User: The target is a YciI family protein from Solirubrobacterales.

Target sequence: MFVLSLTYIVDLEEVDRVRDDHLAWISTQYEAGRFIASGPKVPRTGGVILAKAMPRDELDEVIASDPFTREGIATYNVAQFTATTTADELAALQERV

Starting nanobody, numbered sequentially along the chain: QVQLVESGGGLVQAGDSLRLSCAASGLIDSIYWSGWFRQAPGREREFVASINLRKNKKYGTDSVKGRFAISRDNAKNTMYLQMNSLKPEDTAVYYCAALLRRRGRPPQLYWGQGTQVTVSS

Predicted starting complex, target first:
Amino acid sequence: MFVLSLTYIVDLEEVDRVRDDHLAWISTQYEAGRFIASGPKVPRTGGVILAKAMPRDELDEVIASDPFTREGIATYNVAQFTATTTADELAALQERV
Amino acid sequence: QVQLVESGGGLVQAGDSLRLSCAASGLIDSIYWSGWFRQAPGREREFVASINLRKNKKYGTDSVKGRFAISRDNAKNTMYLQMNSLKPEDTAVYYCAALLRRRGRPPQLYWGQGTQVTVSS
């Protein structure tokens, strides 16, 4: 699985200008079954996306297609982990070692 | 790879000015965005100001607009942050950052080591 940490690299007025396009893109990723949870950081310095396991080249294409990436609004930091333990309601996300 | 070296930090009084410098070396032709972030103790690193080199546009967070000015000297591969009318709340470690275009991967920030700016009341 992946934890995607977005860092805003412009002021919030610019973030807000592209935000609707970003949220539309987010919706397409949920419909594709790639994203589990997402939202803004507190304080609002960026965002976090929790993504299912996928090939890293696929993840890189997904990131490159984000309007925030394309418009120079945010940059991604990627942390990969193996979800060996999950809450019961998230058992379908559990990964074998 | 790119190396970023900040300089120009120091201890000043409220109302003073400082100019920070960020010298870039290495694969500098791949840089298309440069900027400044700052981090106060116990806080997350926050955006201050940036230049998008492809769009030739400058950005700045609301708390520094009208006081801080970002600029670049292309001949020296150096970015500057002119900080005027400094306030105690501007006290932080200031980091230079750059985005490089990467083949087959999304862009990622590269960071300098940081320079301390301390503004006393």

Advisor: All structures and binding outcomes here are computed, not measured, and reflect how a model judges each variant's interface.

User: The first step is W33→Q in the binder's CDR1. The tryptophan rests against target I9 and hydrogen-bonds to its backbone. Is this an upgrade?

Advisor: Yes, a large predicted upgrade. Glutamine keeps both contacts and adds a hydrogen bond to the backbone of target G72, while binder E44 picks up target P43. The slimmer amide probably helps by bridging two target loops. This becomes the parent sequence.

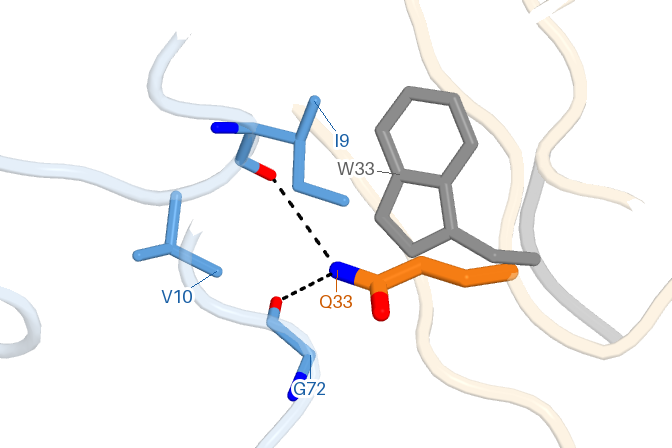
W33→Q beside target I9, V10 and G72, with the old side chain gray, the new one orange and target residues blue. Only one of the repeated predictions is pictured each time, with dashes for its possible hydrogen bonds; a bond that most other predictions lack is treated as absent in the text.

User: Binder S50, in CDR2, also hydrogen-bonds to the backbone of target I9. Will S50→V let the binder engage the target more strongly?

Advisor: No, much less strongly, by prediction. No reliable bound arrangement emerges. Valine lacks the hydroxyl and adds a branch, which may be hard to accommodate so near the target backbone.

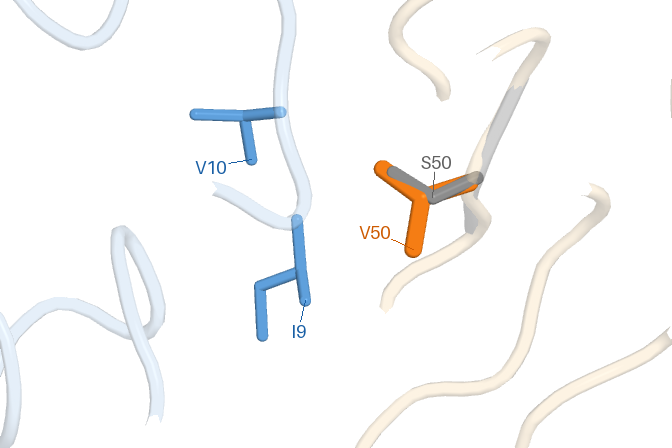
S50→V laid onto the parent's pose, near target I9 and V10.

User: Binder Y59 in CDR2 lies against target V10 and E14, and Q108 in CDR3 grazes target T75. Is Y59→R with Q108→H expected to enhance or reduce affinity?

Advisor: It is expected to reduce it sharply. The model cannot place this binder with confidence. Losing the aromatic ring may be responsible, but the two changes are not separated.

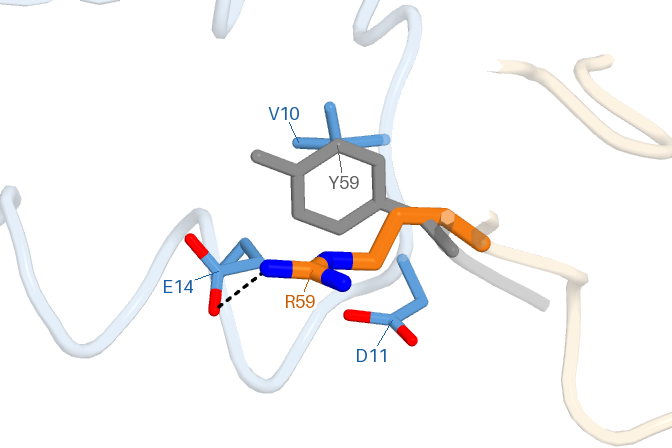
Y59→R with target V10, D11 and E14.

User: In CDR1, S30 has no lasting target contact, while Q33 bridges target I9 and G72. What happens to binding with S30→H and Q33→W?

Advisor: Predicted binding deteriorates greatly. H30 makes no stable contact, and W33 holds target I9 but misses the G72 hydrogen bond. Binder L109 also loses target I9. This mirrors the first step, pointing to the tryptophan, though histidine could contribute.

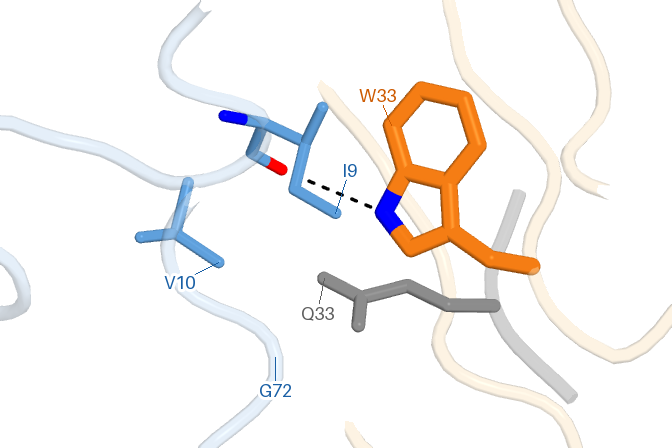
Q33→W with target I9, V10 and G72.

User: Binder S50 bonds to the target's I9 backbone, and P106 in CDR3 sits against target helix residues D60 and I63. Is S50→R with P106→A an upgrade?

Advisor: No, a large predicted downgrade, with no dependable complex. Arginine may crowd the target loop, and alanine may cover less of the helix.

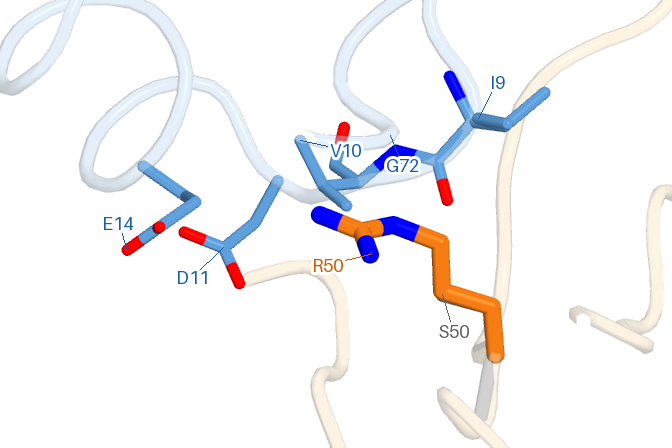
S50→R overlaid on the parent's pose, among target I9, V10, D11, E14 and G72.

User: Will S50→R alone, replacing that same backbone-bonding serine, let the binder engage more strongly?

Advisor: No, far less strongly in the model, and again the placement is uncertain. Arginine is enough to do the damage, leaving the effect of P106→A unknown. Together with valine, it suggests this position needs a small polar side chain.

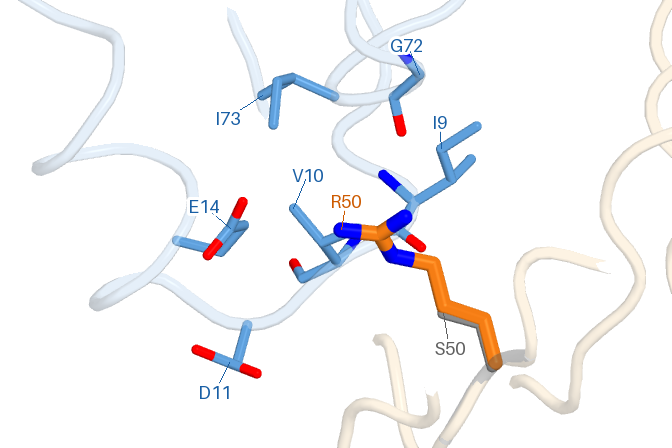
S50→R alone on the parent's pose, with target I9, V10, D11, E14, G72 and I73.

User: Binder K55 in CDR2 forms a salt bridge with target E71 and bonds to its backbone, close to the positive target R17. Binder P107 touches target T69. Should K55→G with P107→N enhance or reduce affinity?

Advisor: A steep reduction is expected, and no convincing complex forms. The pair removes a charged anchor and a rigid proline, so lost attraction and floppier loops are both plausible causes.

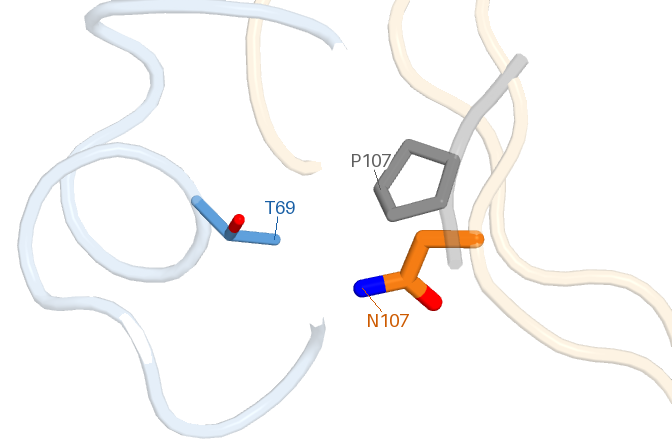
P107→N beside target T69.

User: What happens with Y59→L and P107→L? The tyrosine covers target V10 and E14, and the proline meets target T69.

Advisor: Binding is predicted to deteriorate badly, with no settled docking. Leucine is hydrophobic but may lack the shape of either ring. The blame cannot be divided.

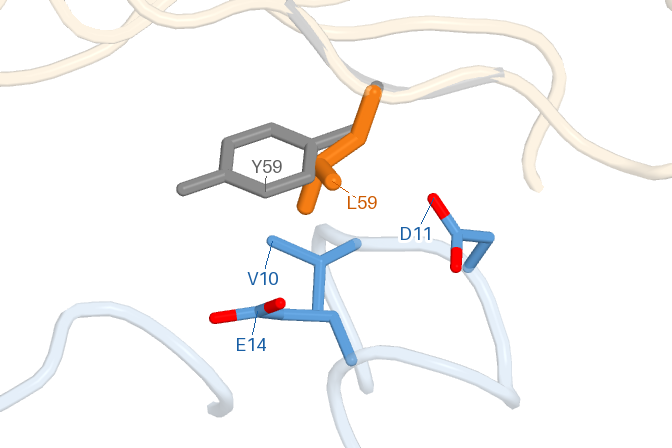
Y59→L superimposed on the parent's pose, near target V10, D11 and E14.

User: Binder Y32 in CDR1 makes no consistent contact, while binder P106 leans on target D60 and I63. Is Y32→Q with P106→L an upgrade?

Advisor: Yes, a predicted upgrade, and both changes enter the parent sequence. Q32 stays off the target, while L106 keeps the helix contacts and reaches target A64. Binder R105 loses its salt bridge to target D60 but also its proximity to the like-charged target R56, and binder L109 leaves target I9. Broader helix packing is a plausible cause, though neither change is tested alone.

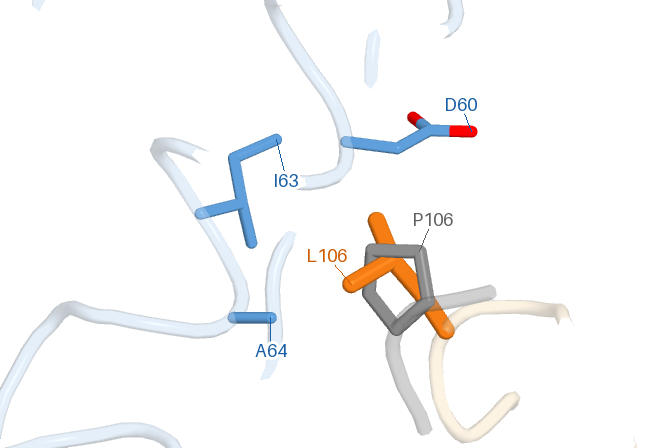
P106→L against target D60, I63 and A64.

User: Binder K55 pairs with target E71, and binder Y59 covers target V10 and E14. Will K55→H with Y59→Q make engagement stronger?

Advisor: No, it is predicted to be much weaker, with no trustworthy pose. Histidine is shorter than lysine and mostly neutral, and glutamine has no ring, so two anchors may be lost together.

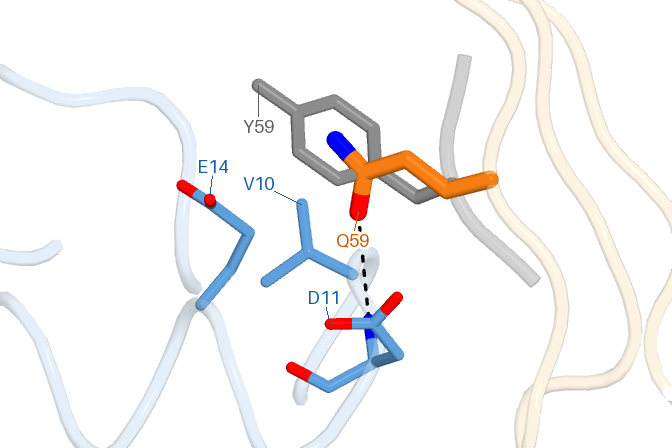
Y59→Q with target V10, D11 and E14.

User: Is Y59→K by itself, replacing the ring over target V10 and E14, expected to enhance or reduce affinity?

Advisor: It is expected to reduce it greatly, and the model finds no clear binding mode. Although target D11 and E14 are acidic, a positive charge apparently cannot replace the ring's flat packing surface.

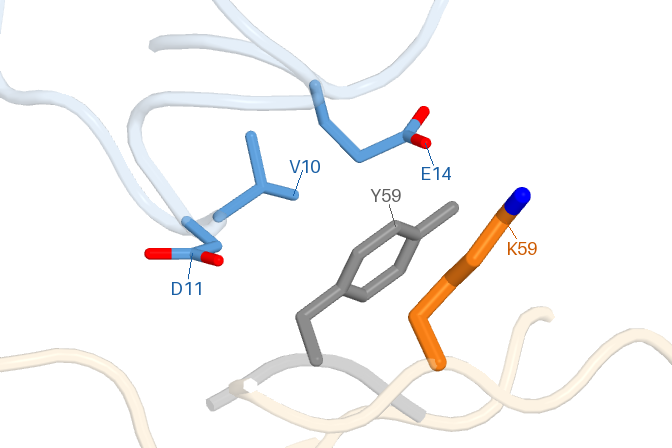
Y59→K with target V10, D11 and E14.

User: Binder N52 in CDR2 brushes target E71 and G72, and binder L106 contacts target D60, I63 and A64. What happens with N52→Y and L106→F?

Advisor: Modelled binding deteriorates severely. Y52 finds no stable contact, and F106 trades target A64 for Y76 and V78. Binder R105 regains its salt bridge to target D60, near target R56, but binder K55 leaves target E71 and R17. The added bulk may shift the binder enough to cost it the E71 anchor.

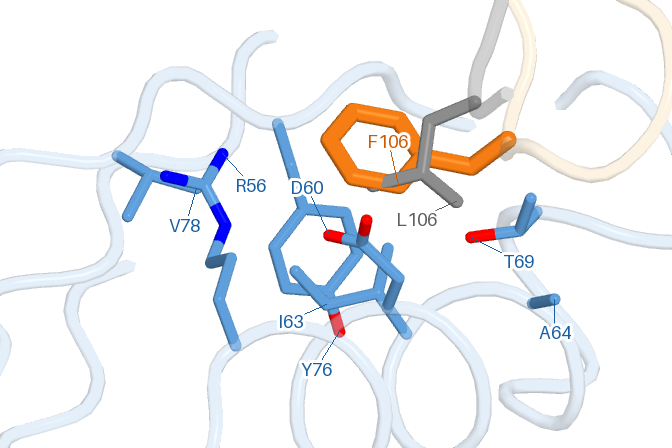
L106→F among target R56, D60, I63, A64, T69, Y76 and V78.

User: Is K55→S an upgrade? The lysine holds target E71 by side chain and backbone, with target R17 close by.

Advisor: No, a predicted downgrade. Serine makes no lasting contact, and binder Q33 loses its hydrogen bond to target G72. Lysine's reach to E71 seems worth more than any repulsion from R17 costs.

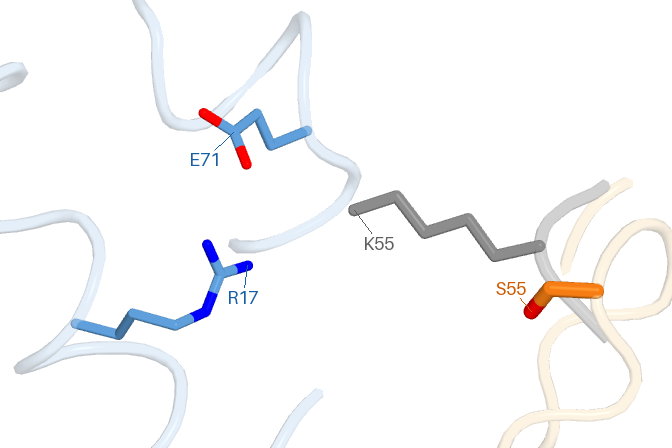
K55→S with target R17 and E71.

User: Will Y59→E, in place of the tyrosine on target V10 and E14, let the binder engage more strongly?

Advisor: No, far less strongly, according to the prediction, which yields no reliable complex. The acidic neighbours may repel glutamate, but lysine also fares badly, so the missing ring is the likelier shared cause.

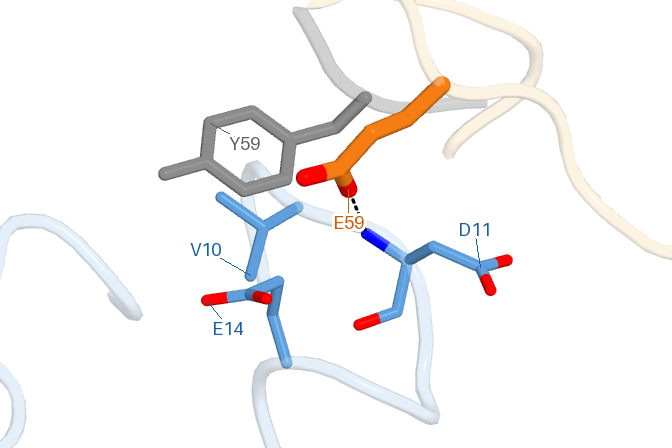
Y59→E with target V10, D11 and E14.

User: Binder N52 skims target E71 and G72, while binder Y59 rests on target V10 and E14. Should N52→T with Y59→T enhance or reduce affinity?

Advisor: A large reduction is expected. T52 has no regular partner, and T59 instead touches target D11 and bonds to its backbone. Binder K55 leaves target E71 and R17, and binder K57 approaches that like-charged arginine. The new hydrogen bond apparently cannot offset these shifts, which either change might cause.

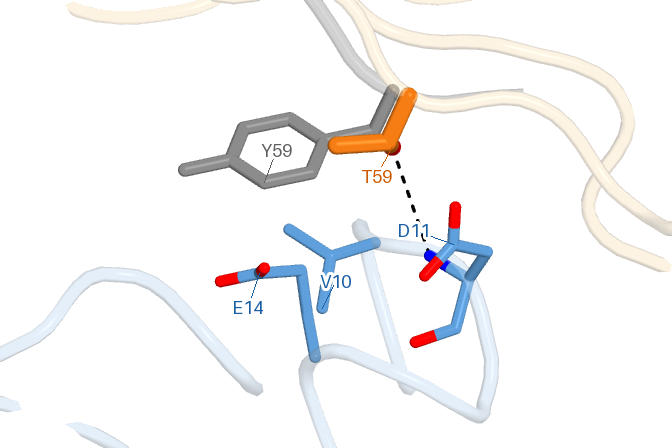
Y59→T with target V10, D11 and E14.

User: What happens when the binder carries Y59→W at that contact with target V10 and E14?

Advisor: Predicted binding deteriorates. Tryptophan keeps both contacts and adds target D11, but binder K55 parts from target E71 and R17. An aromatic ring seems to preserve the local packing, while the larger one may disturb the rest of CDR2.

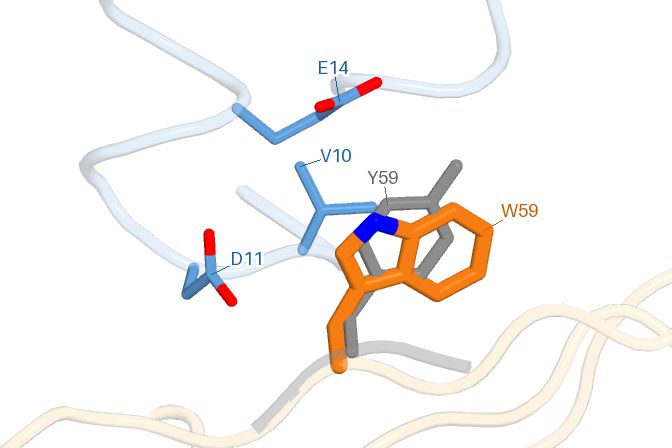
Y59→W with target V10, D11 and E14.

User: Binder K57 in CDR2 only just reaches target E14, and R101 in CDR3 has no persistent contact. Is K57→R with R101→K an upgrade?

Advisor: Yes, a predicted upgrade, and both join the parent sequence. R57 forms a salt bridge with target E14, while K101 stays unengaged. Binder Y59, L99 and P107 gain contacts with target D11, I9 and T69, respectively. Arginine's longer reach may explain the gain, though its effect is not isolated.

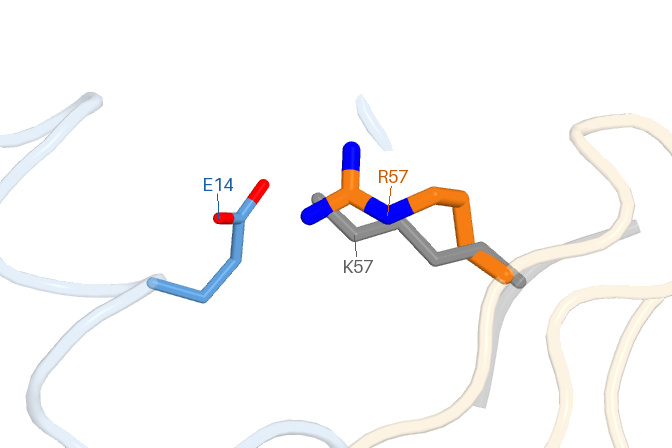
K57→R beside target E14.

User: Binder L99 in CDR3 sits against target I9. Will L99→V let the binder engage more strongly?

Advisor: Yes, more strongly in the model, so it is carried forward. Valine touches target I9 and T75. Binder S50 now also packs against target I9 and binder L109 against target T7, while binder Y59 loses target D11. The shorter side chain may let the surfaces settle closer.

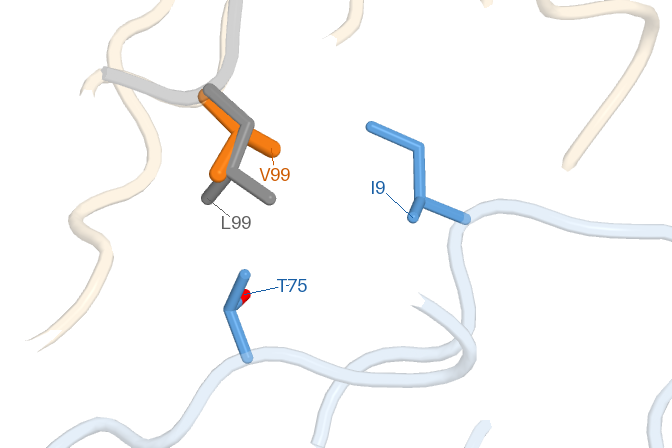
L99→V with target I9 and T75.

User: Which design comes out best overall?

Advisor: It carries Y32→Q, W33→Q, K57→R, L99→V, R101→K and P106→L. Its interface is modelled with confidence, and its predicted binding is far better than the starting nanobody's.

Final sequence: QVQLVESGGGLVQAGDSLRLSCAASGLIDSIQQSGWFRQAPGREREFVASINLRKNRKYGTDSVKGRFAISRDNAKNTMYLQMNSLKPEDTAVYYCAAVLKRRGRLPQLYWGQGTQVTVSS

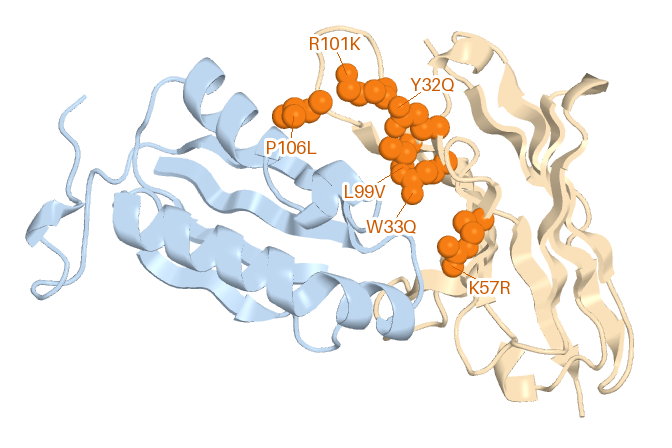
The whole final complex, with the target pale blue, the binder pale orange and side chains that differ from the start as orange spheres.

User: What does this target want from a binder?

Advisor: The predictions favor a close fit around the target's I9 loop. Binder F37, F47 and a compact V99 supply hydrophobic packing, a small S50 bonds to the loop's backbone, and Q33 rests on I9 while bonding to the backbone of target G72. Over target V10 and E14, tyrosine is preferred at binder position 59.

Around that core, they favor long, positive side chains facing target glutamates: binder K55 for E71 and binder K65 for E13. Binder R57 may help too, although its bridge to target E14 is not evident in the final model. In CDR3, L106 covers the target's D60, I63 and A64, P107 meets target T69, and L109 lies on the target strands at T7 and T75.

The predictions argue against valine or arginine at binder position 50, tryptophan at 33, shortening K55 and replacing Y59, even with a complementary charge. Extra bulk also deserves caution, since the variants carrying W59 or F106 gain local contacts yet lose their hold on target E71 and are predicted to bind less well.